# Refining an antibody Fv against a bacterial 8-oxo-dGTP diphosphatase

Target, 8-oxo-dGTP diphosphatase (residues unprefixed): MRSVRVSAAVIRDGDKILAAERGYGEYRGFWEFPGGKREEGESGEDAIIREIKEELGVTIETDGFIATIEHDYPDFHLIMDCYYAHVVEGVIKANEHMALRWISVDEIEGLEWLPADWKVLPFVREKAMHLEDSELNSEHIQKR

Starting Fv (heavy chain H: and light chain L:, each numbered sequentially): VH: QITLKESGPTLVKPTQTLTLTCTVSGFSLTDYSVHWIRQPPGKALEWLGVINLIGIPFYNAAFMSRLTITKDNSKNQVVLTMNNMDPVDTATYYCARLQFIIDSFAYWGQGTLVTVSS VL: DIQMTQSPSSLSASVGDRVTITCKASQDVKIALAWYQQKPGKAPKLLIYDASKRATGVPDRFSGSGYGTDFTFTISSLQPEDIATYFCQQKKFSQLTFGQGTKLEIK

Predicted starting complex, target first:
């Protein structure tokens, strides 16, 4: 089975993350974290910065690696490297997607995600819960 | 082997509704979307729309008020319905499928010519 | 919608000739462009995808190039069986559009 390696960005703005609705291909109408194929000799972070500029018209900086997601589609094996990111320049535009949505972590399960992207959601949710728990515990300890 | 085949009437009168069926084999409609594309005689191909893996249709904006695409996964059938036919809708109608990864139409039906005339 | 304009609209060439057809997109489509061959009375056949990559089983004499808005399709040595209409198609935007075609005849 042929393998395809892609990079994806979980772009954050405060407590919101950016979801994008695919406008073409087998999964038209499904939601994804924007990204694309890595080019030869390109790092995963460089690939996602390039892809986001093309797809959304903005410059991002990466804020850390999330995970590598693997998934078997009918015709190929997907390897997807996922990064947190934020916008440093420009205004987001849907150059390729049918729609874009800023969503909270509470809203992520309300979208019809691509199968591989669905596997990213537990990591995103876990980080959000960890940050909340850490902040709450720190406040509790400080008051005592 | 992957195949697609269009079937339905070849002559329709103006204002009538066209219904075409695409019967597929060699793949599952739960794994691949099927598109409808037409070609008026001597003219460019026109993309009409697609029905996705979970049964959500997407239409070319120019035709969306007149189009319905549905499917029956168990029968391997995708159905195009186009209301209020006009002589300018005379065309060869194709169903087609992308090849995944390359995202280009590698699989086409043979097409069916539909003539709209009195 | 993105308009795809081909040039020339028709072309006559001899067996063995190099044939070049161009396609211009009204907006930047990067490499999201395919070329198809359509023989009379037949369904289209995919030849080139992603601007320059040959589909499986397509002879080496067929090639494509370009980026952005300007694309070229070439037959390096025309064969008798290459009589067909050739057209481009963009897949960058959700409203898929096709070029009007170039009819190729052999003298």
């Amino acid at each position: 089975m042929r393998s395809v390696r892609v990079s994806a960005a979980v772009i954050r703005d405060g407590d919101k993350i950016l979801a994008a609705e695919r406008g073409y291909g087998e999964y038209r109408g499904f939601w994804e974290f924007p990204g694309g194929k890595r080019e030869e000799g390109e790092s995963g972070e460089d690939a996602i910065i390039r892809e986001i500029k093309e797809e959304l018209g903005v410059t991002i900086e990466t804020d850390g690696f999330i995970a590598t997601i693997e998934h078997d589609y009918p015709d190929f094996h997907l390897i997807m490297d996922c990064y947190y990111a934020h916008v440093v320049e420009g205004v987001i535009k849907a150059n390729e997607h049918m729609a874009l949505r800023w969503i909270s972590v509470d809203e992520i399960e309300g979208l019809e995600w691509l199968p591989a992207d669905w596997k990213v959601l537990p990591f995103v949710r876990e980080k959000a819960m960890h940050l909340e728990d850490s902040e709450l515990n720190s406040e509790h300890i400080q008051k005592r | 082997q992957i195949t697609l085949k269009e079937s339905g009437p070849t002559l329709v009168k103006p204002t009538q509704t066209l219904t075409l069926t695409c019967t597929v084999s060699g793949f599952s409609l739960t794994d691949y979307s099927v598109h409808w594309i037409r070609q008026p005689p001597g003219k460019a191909l026109e993309w009409l729309g697609v029905i996705n893996l979970i049964g959500i249709p997407f239409y070319n904006a120019a035709f969306m008020s007149r189009l319905t695409i549905t499917k029956d996964n168990s029968k391997n059938q995708v159905v195009l319905t186009m209301n209020n036919m006009d002589p300018v809708d005379t065309a060869t109608y194709y169903c087609a499928r992308l090849q995944f990864i390359i995202d280009s139409f590698a699989y086409w039906g043979q097409g069916t010519l539909v003539t709209v005339s009195s | 919608d993105i308009q795809m304009t081909q040039s020339p609209s028709s072309l006559s060439a001899s067996v063995g000739d190099r044939v070049t057809i161009t396609c211009k997109a009204s907006q930047d489509v990067k490499i999201a462009l395919a070329w198809y061959q359509q023989k009379p009375g037949k369904a289209p056949k995919l030849l080139i995808y992603d601007a320059s990559k040959r589909a499986t089983g397509v002879p080496d004499r067929f090639s494509g190039s370009g980026y952005g808005t300007d694309f070229t399709f070439t037959i390096s040595s025309l064969q008798p069986e290459d009589i067909a209409t050739y057209f481009c198609q963009q897949k960058k935007f959700s409203q898929l559009t096709f070029g009007q075609g170039t009819k190729l005849e052999i003298k």

All structures and effects on binding here are a prediction model's presumably reasonable guesses, not measurements.

## The heavy chain at the Y24 and D75 loops

Design 1 combines H:V50W and H:I101M, and predicted affinity decreases sharply. In the starting template, H:V50 touches R28, while H:I101 rests against R2, V4 and F76. Tryptophan may be too bulky beside R28, but the variant cannot be placed reliably enough to tell.

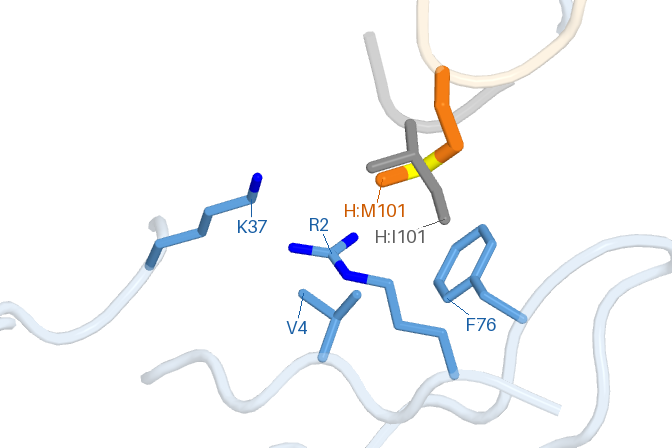
H:I101M near R2, V4 and F76, with the old side chain gray, the new one orange and target residues blue. Only one of the repeated predictions is pictured each time, with dashes for its possible hydrogen bonds; the description keeps to bonds found in a majority of the models.

Design 2, H:L98N with H:F100H, is predicted to be very damaging. The leucine lies against Y24 and G25, and the phenylalanine against E26, Y27, Y73, D75 and F76. Both replacements are more polar, though an uncertain pose leaves their contacts unknown.

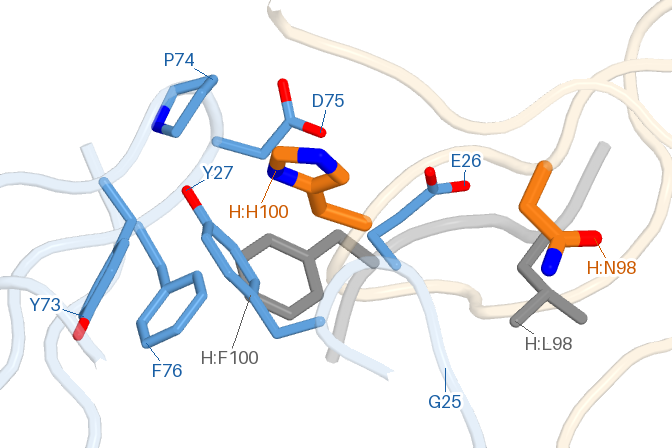
H:F100H and H:L98N with G25, E26, Y27, D75 and F76.

With H:Y32L and H:D103K, design 3 loses much predicted affinity. Leucine cannot make the tyrosine's hydrogen bond to D75, and lysine reverses a charge beside Y24, which H:D103 holds through its backbone. Either could matter, as no dependable complex emerges.

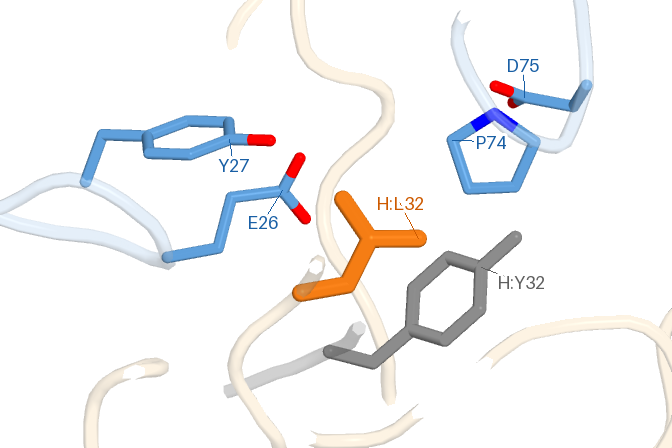
H:Y32L beside E26, P74 and D75.

Design 4 makes H:Y32R and H:L98M, and predicted affinity decreases. Arginine keeps the contact with E26 but gives up P74 and D75, while methionine leaves Y24 and G25 and only grazes E26. New salt bridges from L:K30 to E54 and E96 apparently do not compensate.

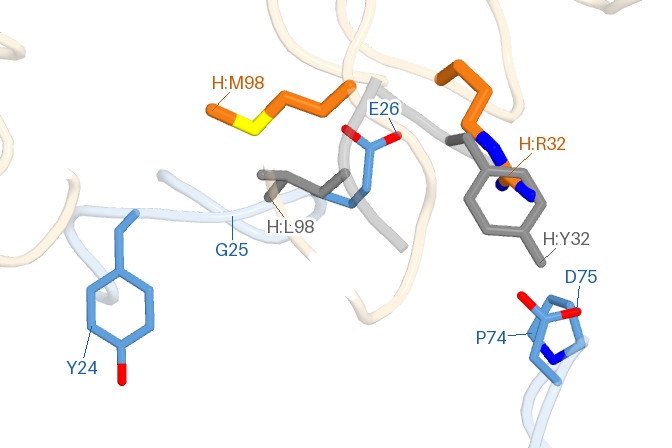
H:Y32R and H:L98M with Y24, G25, E26, P74 and D75.

H:V34A and H:L98S, in design 5, are predicted to be tolerated, with about the same affinity. Neither residue at H:34 makes steady target contact. Serine trades the leucine's packing against Y24 and G25 for a hydrogen bond to E26, plausibly an even exchange. The template stays unchanged.

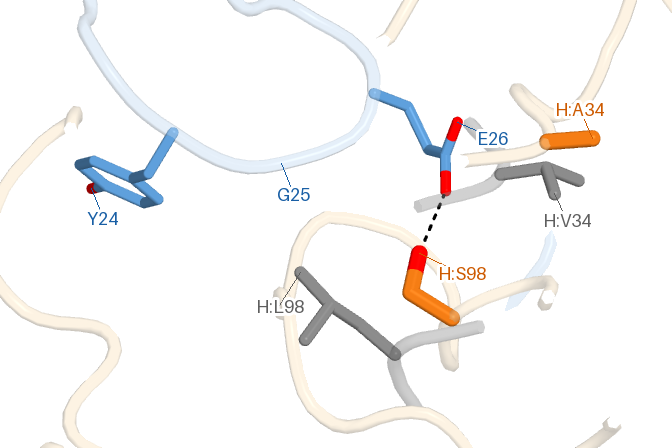
H:L98S and H:V34A with Y24, G25 and E26.

Design 6 brings together H:Y32R, H:L98Q and L:F93I, and predicted affinity falls steeply. The heavy-chain changes again replace side chains that meet D75 and Y24, whereas L:F93 only brushes N95. Without a trustworthy pose, their contributions remain unclear.

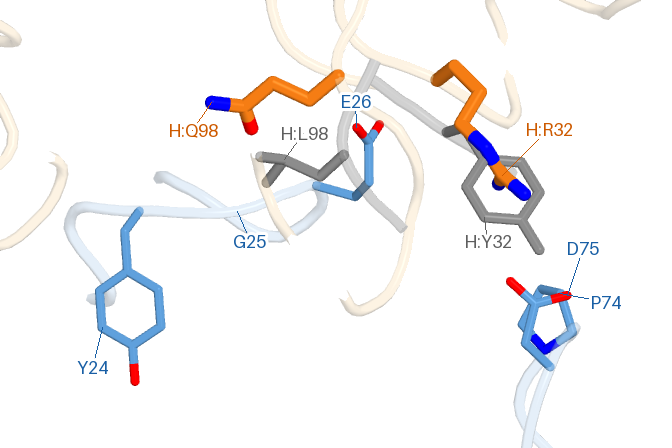
H:Y32R and H:L98Q near Y24, E26 and D75.

In design 7, H:V50D and H:D103F are predicted to be severely damaging. An aspartate might seem a natural partner for R28, and a phenylalanine for Y24, the residues their predecessors touch. Yet the Fv finds no clear placement, so neither pairing is supported.

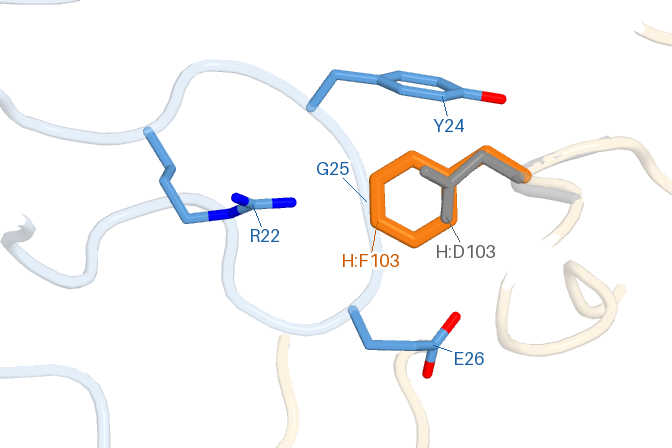
H:D103F, laid onto the template's pose, with R22, Y24, G25 and E26.

## CDR-L3 and the heavy-chain loops

Design 8 pairs H:D31F with L:S94Q, and predicted affinity decreases. Phenylalanine touches P74 as aspartate did. Glutamine keeps the G23 contact and the backbone hydrogen bond to R28, and adds contact with M98 and a hydrogen bond to the H97 backbone. These contacts do not explain the loss.

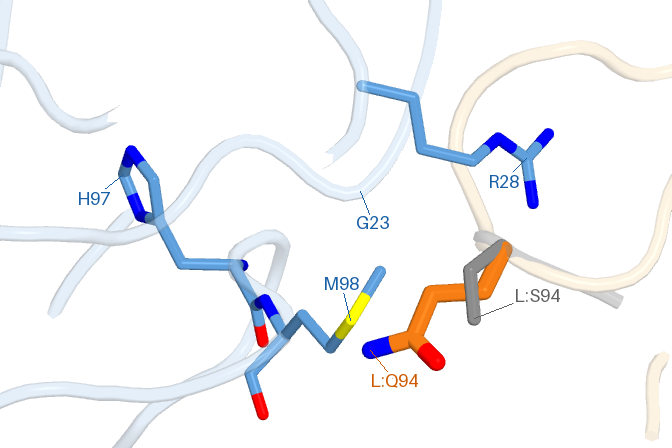
L:S94Q among G23, R28, H97 and M98.

Design 9 pairs H:F100Q with L:K92R, and predicted affinity increases. Glutamine gives up the ring's contacts with Y27 and Y73, but stays against E26, D75 and F76 and hydrogen-bonds to the D75 backbone. Arginine retains the salt bridge to E96, and its broader guanidinium group also reaches the E54 backbone. Nearby, L:K30 gains salt bridges to E54 and E96. Better polar pairing probably helps, though neither change is isolated. Both enter the template.

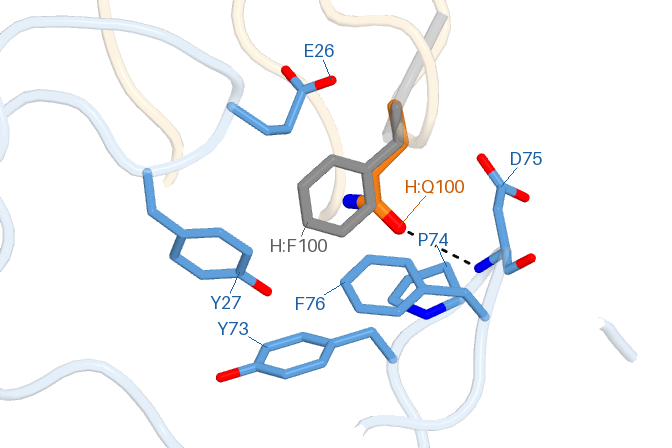
H:F100Q with E26, Y27, Y73, D75 and F76.

For design 10, H:S33A, L:S94K and L:L96P bring a large decrease in predicted affinity. Alanine lacks the hydroxyl that bonds to the E26 backbone. Lysine keeps R28 and M98 but loses G23, and proline rests against Y24 where leucine skimmed R28. H:V50 also loses its hold on R28, suggesting a poorer fit along this loop.

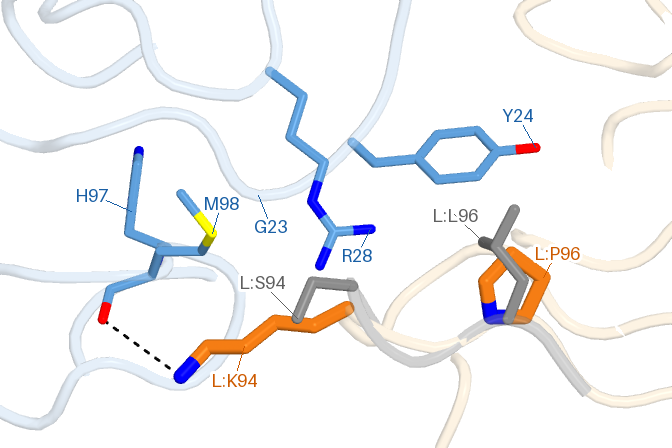
L:S94K and L:L96P with G23, Y24, R28 and M98.

## CDR-L1, CDR-H2 and the target's glutamates

Design 11 introduces H:I56K and L:K30R, which are predicted to be advantageous. Isoleucine makes no steady contact, whereas lysine reaches E21 for a salt bridge. Arginine keeps the bridges to E54 and E96 and adds E51, although it approaches the like-charged R50. Both changes match basic groups to acidic surface, which likely outweighs that repulsion, and both are carried forward.

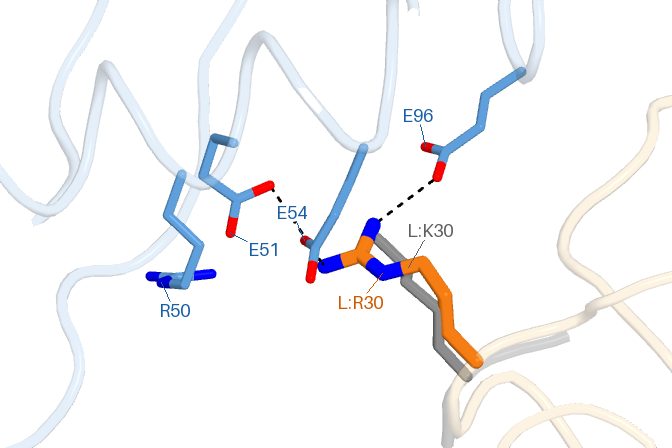
L:K30R with R50, E51, E54 and E96.

## CDR-H3 and the target's N-terminal strand

With H:Q99N, H:I101F and L:I31D, design 12 gains predicted affinity. Phenylalanine keeps R2 and F76 and recovers the V4 contact lost in design 9, so the larger ring may fill this patch better. H:N99 makes a faint new contact with D75, and L:31 still has no steady partner. Elsewhere, L:R92 gains a salt bridge to E54, and the H:S33 hydroxyl switches from the backbone of E26 to its side chain. Credit cannot be divided, and all three changes join the template.

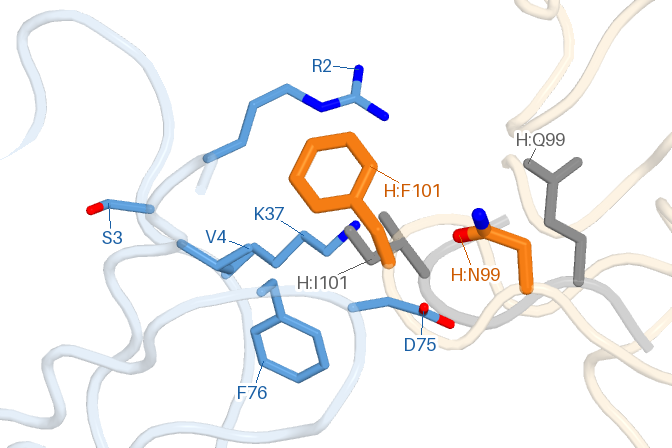
H:I101F and H:Q99N with R2, V4, D75 and F76.

Design 13, carrying H:S33A, H:L53S and H:F101L, is predicted to be damaging. Alanine drops the side-chain hydrogen bond to E26. H:S53 hardly reaches F30, where leucine covered E26, Y27 and F30, and H:L101 loses V4. Every side chain shrinks, which probably loosens the fit.

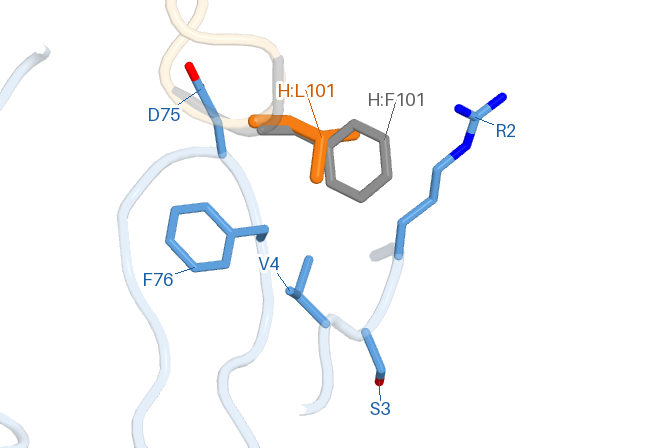
H:F101L beside R2, V4 and F76.

## Around E26, R28 and the acidic helix

H:Y32R and H:S33H in design 14 greatly decrease predicted affinity. Arginine forms a salt bridge with D75 in place of the tyrosine's hydrogen bond and packing against P74 and D75. Histidine bonds to the backbones of G25 and E26 and touches R28. Meanwhile H:D31 and H:Q100 leave P74, and H:L53 leaves E26, so the new contacts may come at their neighbours' expense.

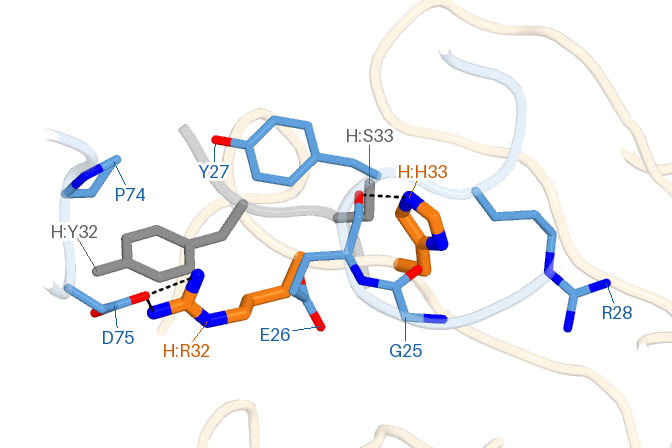
H:S33H and H:Y32R with G25, E26, R28, P74 and D75.

Design 15 combines H:V50S and H:L98N, and is predicted to be strongly damaging. Serine loses the valine's light touch on R28, and H:W47 loses R28 too. Asparagine swaps contact with G25 for a hydrogen bond to E26. Because a similar swap is tolerated in design 5, weaker packing around R28 is a plausible cause, although asparagine also features in design 2's loss.

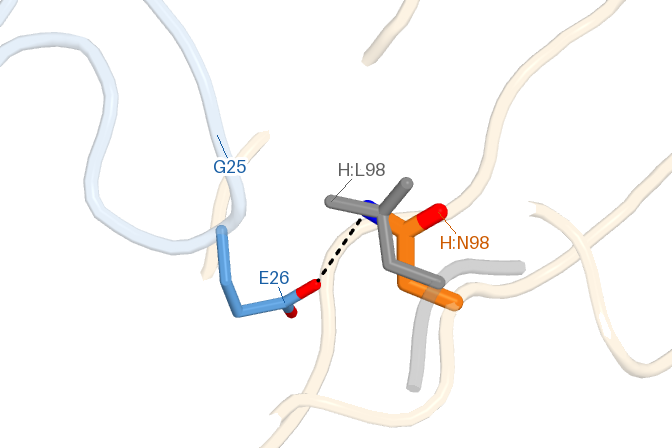
H:L98N with G25 and E26.

In design 16, H:N52K and L:R30Q lower predicted affinity markedly. The template's asparagine hydrogen-bonds to the R28 backbone, a geometry the longer lysine may not match. Neutral glutamine cannot reproduce the salt bridges to E51, E54 and E96. The modelled complex is too uncertain to show what replaces them.

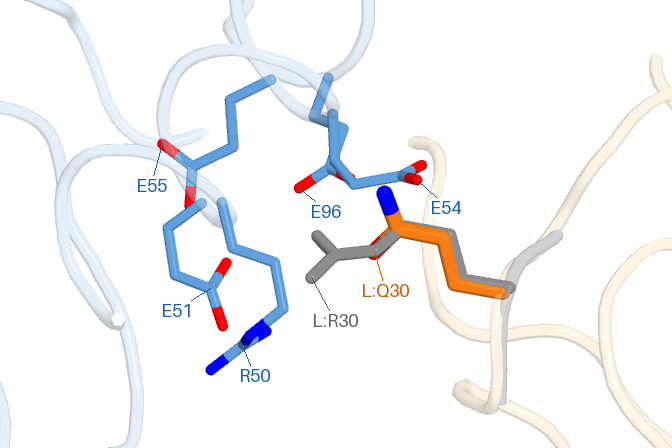
L:R30Q, laid onto the template's pose, with R50, E51, E54 and E96.

## The whole interface

Design 12 is the best overall, with predicted affinity far above the starting Fv's and a confidently modelled interface. It carries H:I56K, H:Q99N, H:F100Q, H:I101F, L:K30R, L:I31D and L:K92R.

Final Fv: VH: QITLKESGPTLVKPTQTLTLTCTVSGFSLTDYSVHWIRQPPGKALEWLGVINLIGKPFYNAAFMSRLTITKDNSKNQVVLTMNNMDPVDTATYYCARLNQFIDSFAYWGQGTLVTVSS VL: DIQMTQSPSSLSASVGDRVTITCKASQDVRDALAWYQQKPGKAPKLLIYDASKRATGVPDRFSGSGYGTDFTFTISSLQPEDIATYFCQQKRFSQLTFGQGTKLEIK

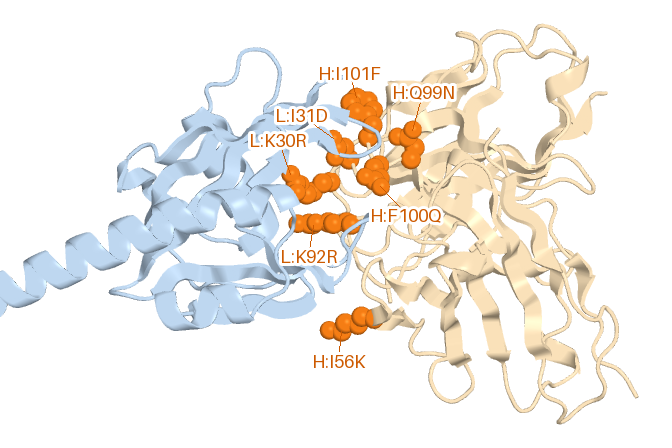
The final complex, with the target pale blue, the binder pale orange and side chains that differ from the start as orange spheres.

Since changes always come in groups, preferences at single positions are inferences. The predictions favor long, basic side chains facing the target's glutamates: arginine at L:30 and L:92 for the E51, E54 and E96 cluster, and lysine at H:56 for E21. In CDR-H3, they favor an aromatic ring at H:101 across R2, V4 and F76, with a polar glutamine at H:100 beside D75.

They also favor preserving the close fit from G23 to F30. This means small serines at H:33 and L:94, asparagine at H:52 for the R28 backbone, and hydrophobic packing from H:W47, H:V50, H:L53, H:I54 and H:F58. Tyrosine at H:32 supplies both packing and a hydrogen bond at P74 and D75.

The changes to avoid are those tried at H:32, H:33, H:50, H:103 and L:94, which repeatedly accompany lower predicted affinity, as does every replacement tried at H:98 except serine. Around these loops, an extra hydrogen bond or salt bridge appears to be worth little if it disturbs the existing packing.